Q: A methionine, flanked by isoleucines and charged side chains, sits in the middle of a site on AcpK, a polyketide biosynthesis acyl carrier protein from Actinomycetes.

The target sequence is: MNEAEIFALIRAQLIEIVPEAADVEITLDHSMRDLGANSIDRMDVVITVQDELGIKVPNAELTRANDLRSLVELFSAHASAHA

The starting minibinder is: SPRPTRANRTPAETAEIIVHVFKRYRALHGAAGAAESFIRFLDDDDEGDHDPEMMERILQAVRAE

Modelled complex:
């Protein structure tokens, strides 16, 4: 799955969990916090994406991913390692 | 017009959601140390705006799982 597909997956899950995020044109420069996600919402999104991709990403790395660009790059790197 | 929001959740509803998310986290990452790492994630990313008594109930429920 390429980065564009991973971004689409994250966006879809974020909107499912935080419906208000659909009111904004979501970009790679947004953070989930900016889009209204609290810590539980963000955990819900990242767990769901990890499950969909069949990967495990250490929480320390997830914590350092401050925007959707960083998050997509992080998931892409781990997905490639598991391919 | 008024709309339901996440801000309208009761403390009990919030705790139920958090426990549900924890169970999925544990299934993904395994049981060893799962409660401790999950709790650190919650603490590191929020301003701590949850009710302290409800947070204690959540932590107890997470540790019991």
């Amino acid at each position: 799955m390429n980065e564009a597909e991973i971004f689409a997956l994250i966006r879809a899950q974020l909107i499912e969990i935080v419906p208000e995020a659909a009111d904004v044109e979501i970009t790679l420069d947004h953070s989930m916090r900016d889009l209204g996600a609290n810590s539980i919402d963000r955990m819900d999104v990242v767990i769901t994406v990890q499950d969909e991709l069949g990967i495990k990403v250490p929480n320390a790395e997830l914590t350092r991913a401050n925007d959707l660009r960083s998050l997509v790059e992080l998931f892409s790197a781990h997905a490639s390692a598991h391919a | 017009s008024p709309r339901p929001t996440r801000a309208n959740r009761t403390p009990a509803e919030t705790a139920e959601i958090i426990v549900h998310v924890f169970k999925r986290y544990r299934a993904l990452h395994g049981a060893a140390g799962a409660a401790e790492s999950f709790i650190r994630f919650l603490d590191d990313d929020d301003e701590g705006d949850h009710d302290p008594e409800m947070m204690e109930r959540i932590l107890q429920a997470v540790r019991a799982e």

How do they meet?

A: Two binder helices lie against target Ile40, Met43 and Ile47, with salt bridges around them. All structures and binding effects here are computed, not measured.

Q: What does the binder edit V21H do?

A: It scores far below the start. Binder Val21 nestles against target Met43 and Asp44, whereas the histidine variant cannot be placed reliably. A larger, polar ring probably does not fit there.

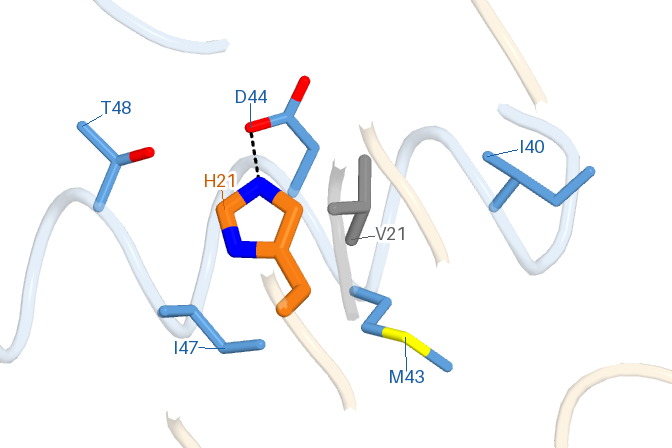
V21H, with the old side chain gray, the new one orange, and target residues including Met43 and Asp44 blue. The close-ups each come from a single predicted structure, whose polar contacts are dashed; the text counts only contacts that most of the models share.

Q: And R3H/R24K?

A: A predicted gain, making this the best design so far. Binder Lys24 keeps arginine's salt bridge to target Asp44 and hydrogen bond to Thr48, but leaves Ile47. Binder Phe41 also reaches target Val46 and Leu62. Position 3 has no steady contact either way, though neither edit is tested alone.

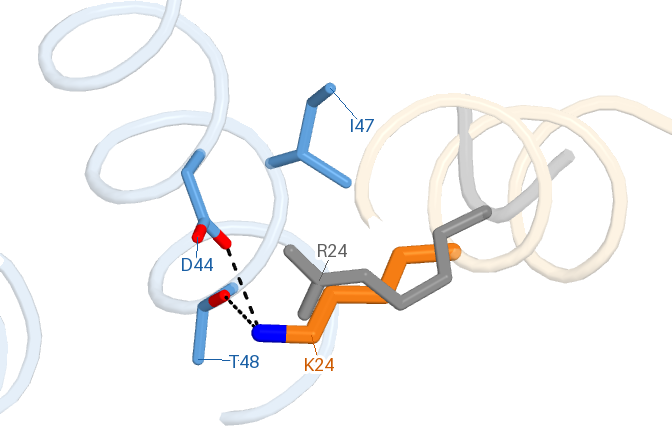
R24K beside target Asp44, Ile47 and Thr48.

Q: What about adding D45R/D46I?

A: That is predicted to bind worse. Binder Asp45 pairs with target Arg42, while Arg45 touches target Met43 but brings like charges together, a likely cost. Binder Asp49 also loses its bridge to Arg42. Position 46 only grazes target Ser39, before and after.

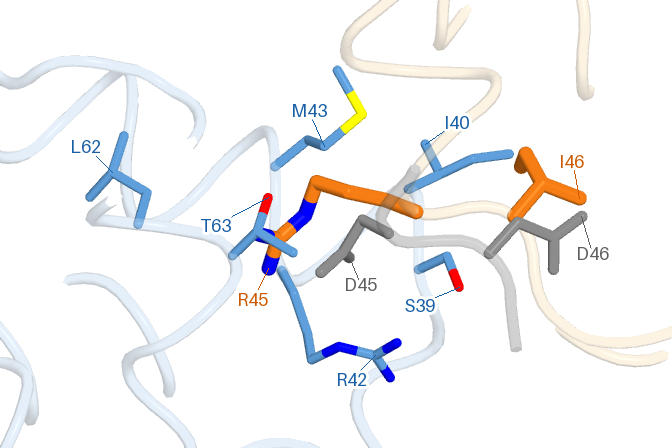
D45R/D46I near target Ser39, Arg42 and Met43.

Q: How does Y25M/E47Q fare?

A: It brings a large predicted loss. Binder Met25 keeps tyrosine's contact with target Ile47 and adds Met43, while Gln47 gives up glutamate's salt bridge to target Arg33. This step cannot separate the missing ring from the missing charge.

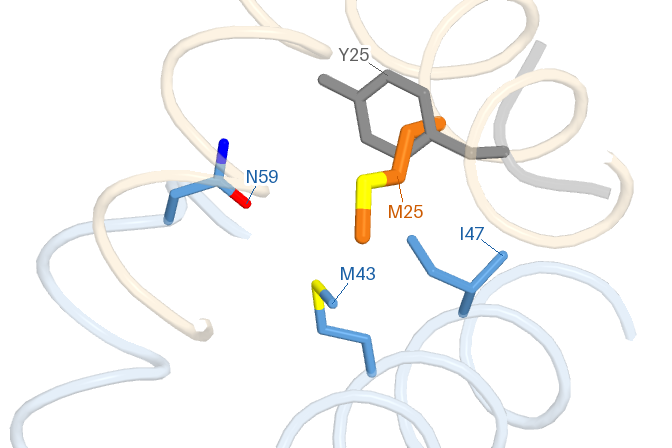
Y25M among target Met43, Ile47 and Asn59.

Q: And K24Y/D46S?

A: The pair scores far below the best design so far, with no dependable binding arrangement. Tyrosine cannot replace binder Lys24's salt bridge to target Asp44. That seems a likelier cause than changing binder Asp46, which merely brushes target Ser39.

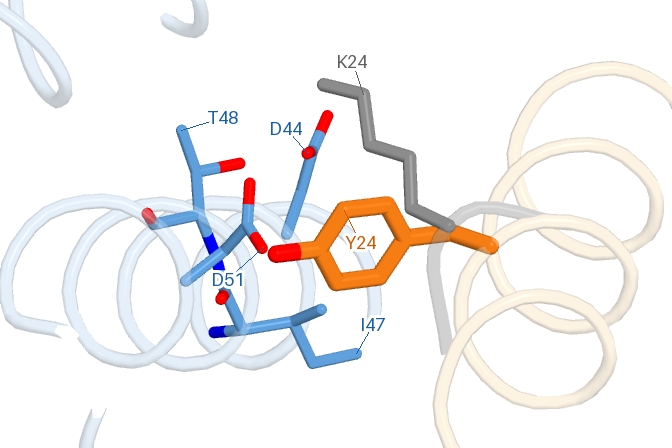
K24Y, overlaid on the earlier pose, near target Asp44, Thr48 and Asp51.

Q: What happens with V21E?

A: A large predicted loss, and again no trustworthy pose. Glutamate would put a negative charge beside target Asp44. Taken with the histidine result, this suggests that binder position 21 needs something small and nonpolar.

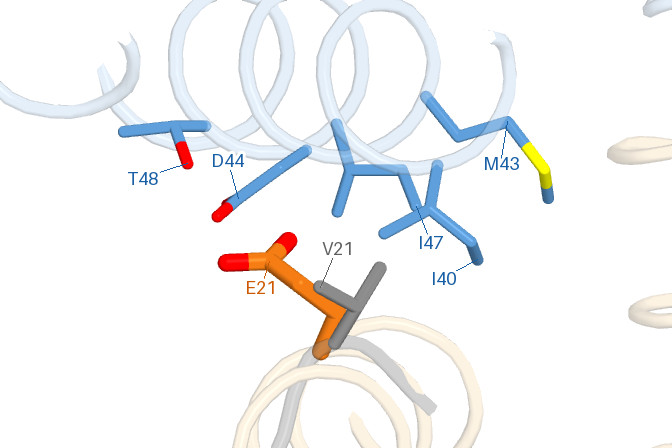
V21E, overlaid on the earlier pose, beside target Met43 and Asp44.

Q: What does D45M do?

A: It is predicted to bind better and is carried forward. Binder Met45 loses the salt bridge to target Arg42 but keeps the backbone hydrogen bond, and lies along target Arg42, Met43 and Thr63. A long, neutral side chain apparently fills this space without the repulsion that arginine brings.

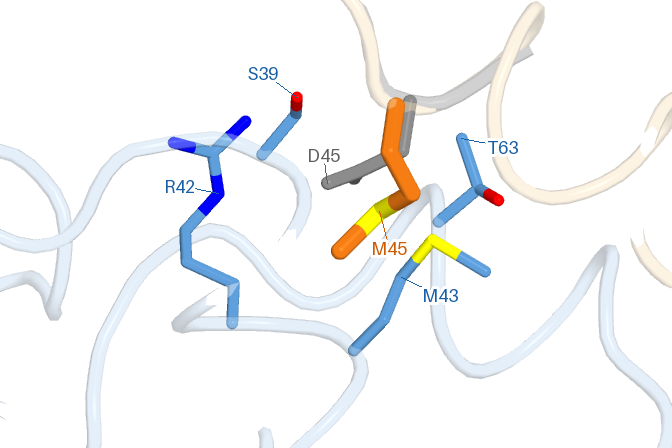
D45M beside target Arg42, Met43 and Thr63.

Q: And Y25W/F41I on top of that?

A: It scores far below the Met45 design. Binder Trp25 touches target Met43 and Ile47 but lacks tyrosine's hydrogen bond to Asn59. Binder Ile41 keeps target Met43 and Asn59, yet falls short of Val46 and Leu62, which phenylalanine reaches. Either loss could matter.

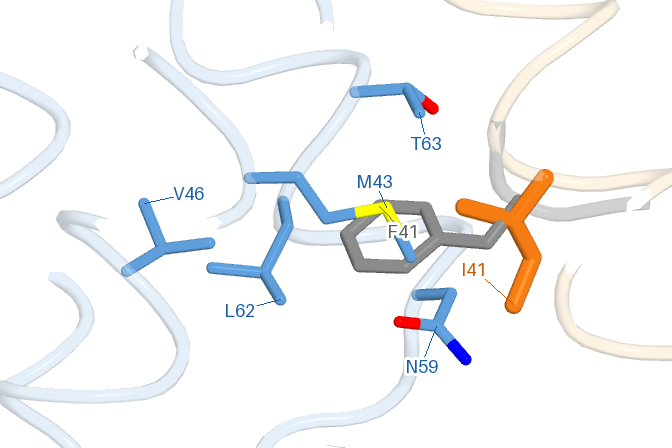
F41I among target Met43, Val46, Asn59 and Leu62.

Q: What about Y25L alone?

A: It is predicted to bind far worse, and its placement is uncertain. Binder Tyr25 rests on target Ile47 while hydrogen bonding to Asn59. Leucine is hydrophobic too, so tyrosine's reach, ring or hydroxyl probably supplies something more.

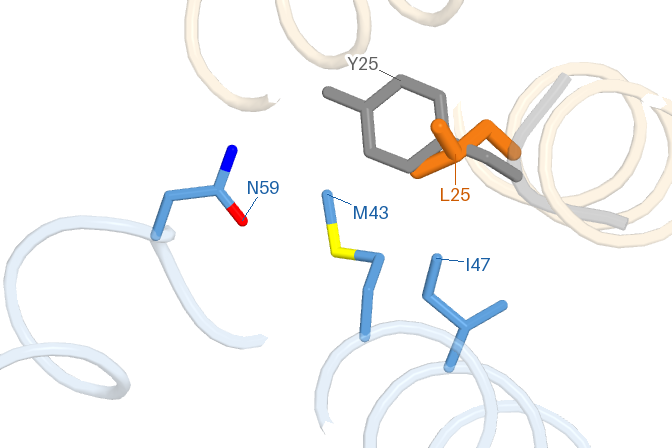
Y25L near target Met43, Ile47 and Asn59.

Q: How does L28S/F41Y compare?

A: It scores far below the best design so far. Binder Leu28 leans on target Gln50 and Lys56, whereas serine offers only a backbone hydrogen bond to Lys56. Binder Tyr41 trades target Val46 for Thr63. Lost nonpolar cover or a poorly accommodated hydroxyl could be responsible.

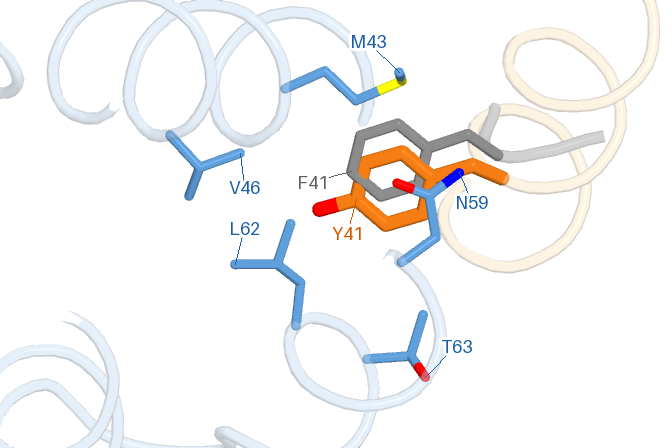
F41Y among target Met43, Val46, Leu62 and Thr63.

Q: And the charge reversal E47R?

A: It scores about level, so glutamate stays. The salt bridge to target Arg33 gives way to neighboring positive charges, perhaps offset by a new hydrogen bond to target Asn66. This bridge seems dispensable, which points toward Y25M as the cause of the earlier Y25M/E47Q loss.

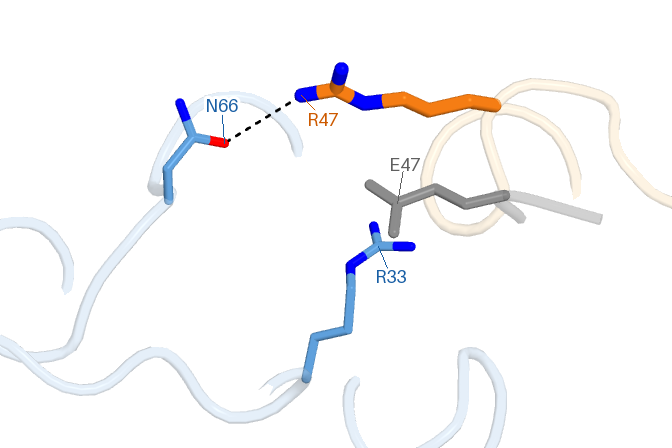
E47R near target Arg33 and Asn66, with the old binder overlaid on the new pose.

Q: What comes of L28M/L42S?

A: A large predicted loss. Binder Met28 adds contacts with target Ile47 and Asp51, but Ser42 abandons leucine's hold on target Ile40 and Met43. Binder Tyr25 and Phe41 also let go of target Asn59. Uncovering the hydrophobic center plausibly outweighs anything gained at the edge.

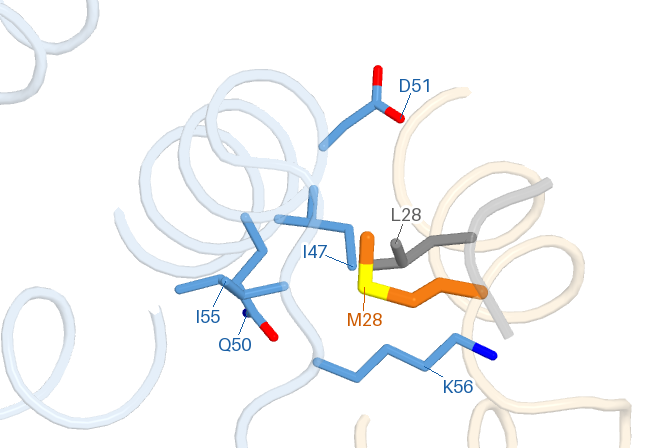
L28M beside target Ile47, Gln50, Asp51 and Lys56.

Q: And F41M/L42F?

A: That variant is predicted to bind far worse. Binder Met41 retains only target Met43, and Phe42 only target Ile40, while binder Met45 loses target Arg42. Both replacements are hydrophobic, so shape seems to count here as well.

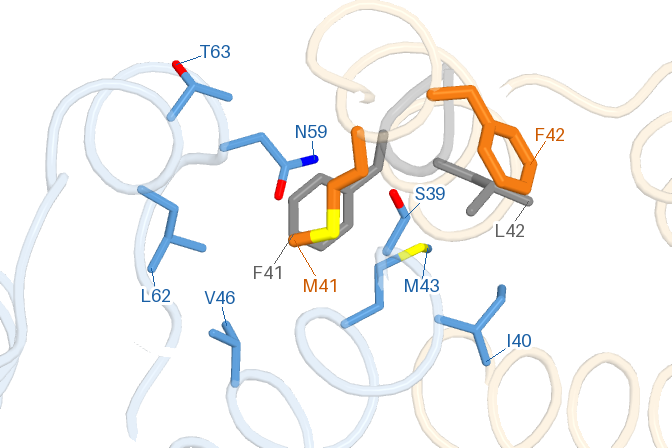
F41M/L42F near target Ile40, Met43, Val46 and Leu62.

Q: What does H3R/I18A give?

A: A large predicted gain, and both edits are kept. Binder Ala18 touches target Ile40 just as isoleucine does, and the restored Arg3 has no steady partner. Binder Asp49 gains target Asn38 and a salt bridge to Arg42. A smaller residue may let the binder settle better, but contacts at the edited positions do not explain the result.

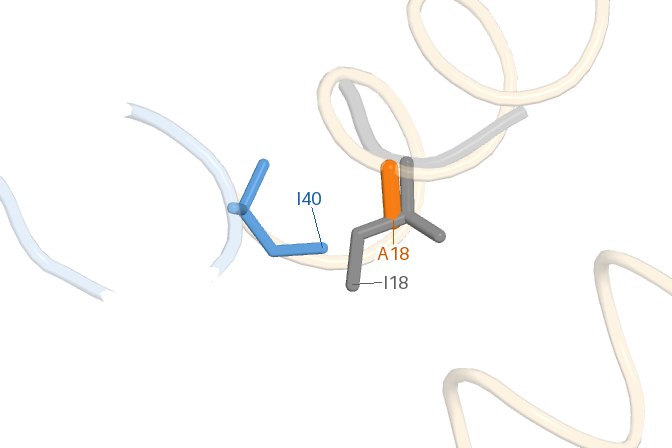
I18A beside target Ile40.

Q: How about T5P/R6A/D51S/L59R?

A: It scores above the best design so far and replaces it. Binder Ala6 touches target Asn38, giving up arginine's contacts with Ile17, Val18 and Asp41. Binder Arg3 now bridges to target Asp41 and Asp44, and binder Arg9 to Asp41, which may more than compensate. Binder Pro5 skims target Glu20, while positions 51 and 59 make no lasting contact. No single edit can take the credit.

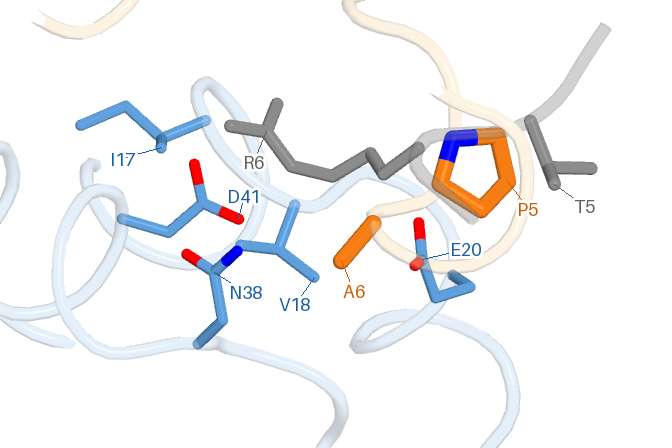
T5P/R6A near target Ile17, Glu20, Asn38 and Asp41.

Q: And L42P/D49K?

A: The predicted loss is large. Binder Lys49 keeps target Asn38 but loses aspartate's hydrogen bonds to Ser39 and salt bridge to Arg42. Binder Pro42 still meets target Ile40 and Met43, although proline tends to disrupt helices. Both edits may contribute.

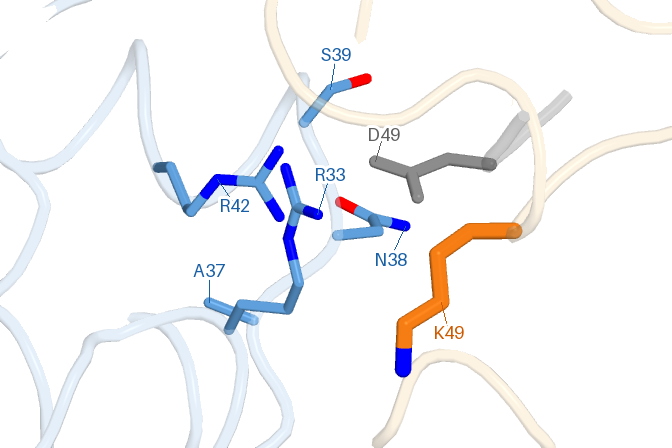
D49K beside target Asn38, Ser39 and Arg42.

Q: What happens with F38Y/E47L?

A: Predicted binding is essentially unchanged, and the edits are not kept. Binder Tyr38 meets target Met43 as phenylalanine does. Binder Leu47 replaces the salt bridge to target Arg33 with packing and a backbone hydrogen bond, again suggesting that this charge is optional.

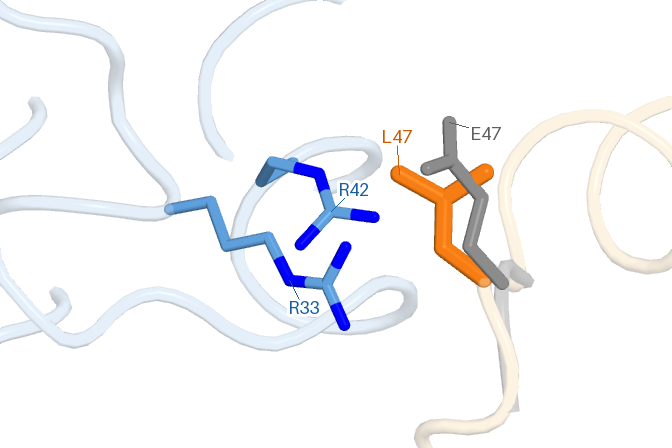
E47L near target Arg33 and Arg42.

Q: Which design ranks highest overall?

A: The one from the T5P/R6A/D51S/L59R step, which also carries I18A/R24K/D45M. It scores far above the start, with a confidently modelled interface.

Its sequence is: SPRPPAANRTPAETAEIAVHVFKKYRALHGAAGAAESFIRFLDDMDEGDHSPEMMERIRQAVRAE

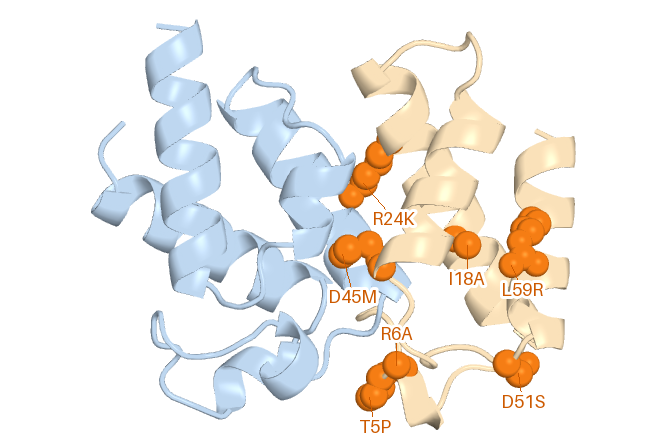
The final complex, with the target pale blue, the binder pale orange, and side chains that differ from the start as orange spheres.

Q: So what does this target want from a binder?

A: The predictions favor a closely fitted nonpolar face over target Ile40, Met43 and Ile47. On the binder, that means small residues at 21 and probably 18, tyrosine at 25, an aromatic ring at 38, and Phe41, Leu42 and Met45, with Leu28 at the edge. The evidence for positions 18, 28, 38, 41 and 42 comes only from combined edits.

Around that face, they favor complementary charges: binder Arg3, Arg9 and Lys24 toward target Asp41 and Asp44, and binder Asp49 toward target Ser39 and Arg42. Binder position 47 is tolerant. They disfavor bulky polar or charged residues at 21 and replacing Tyr25, and probably also positive charge near target Arg42 and serine or proline in place of binder Leu42.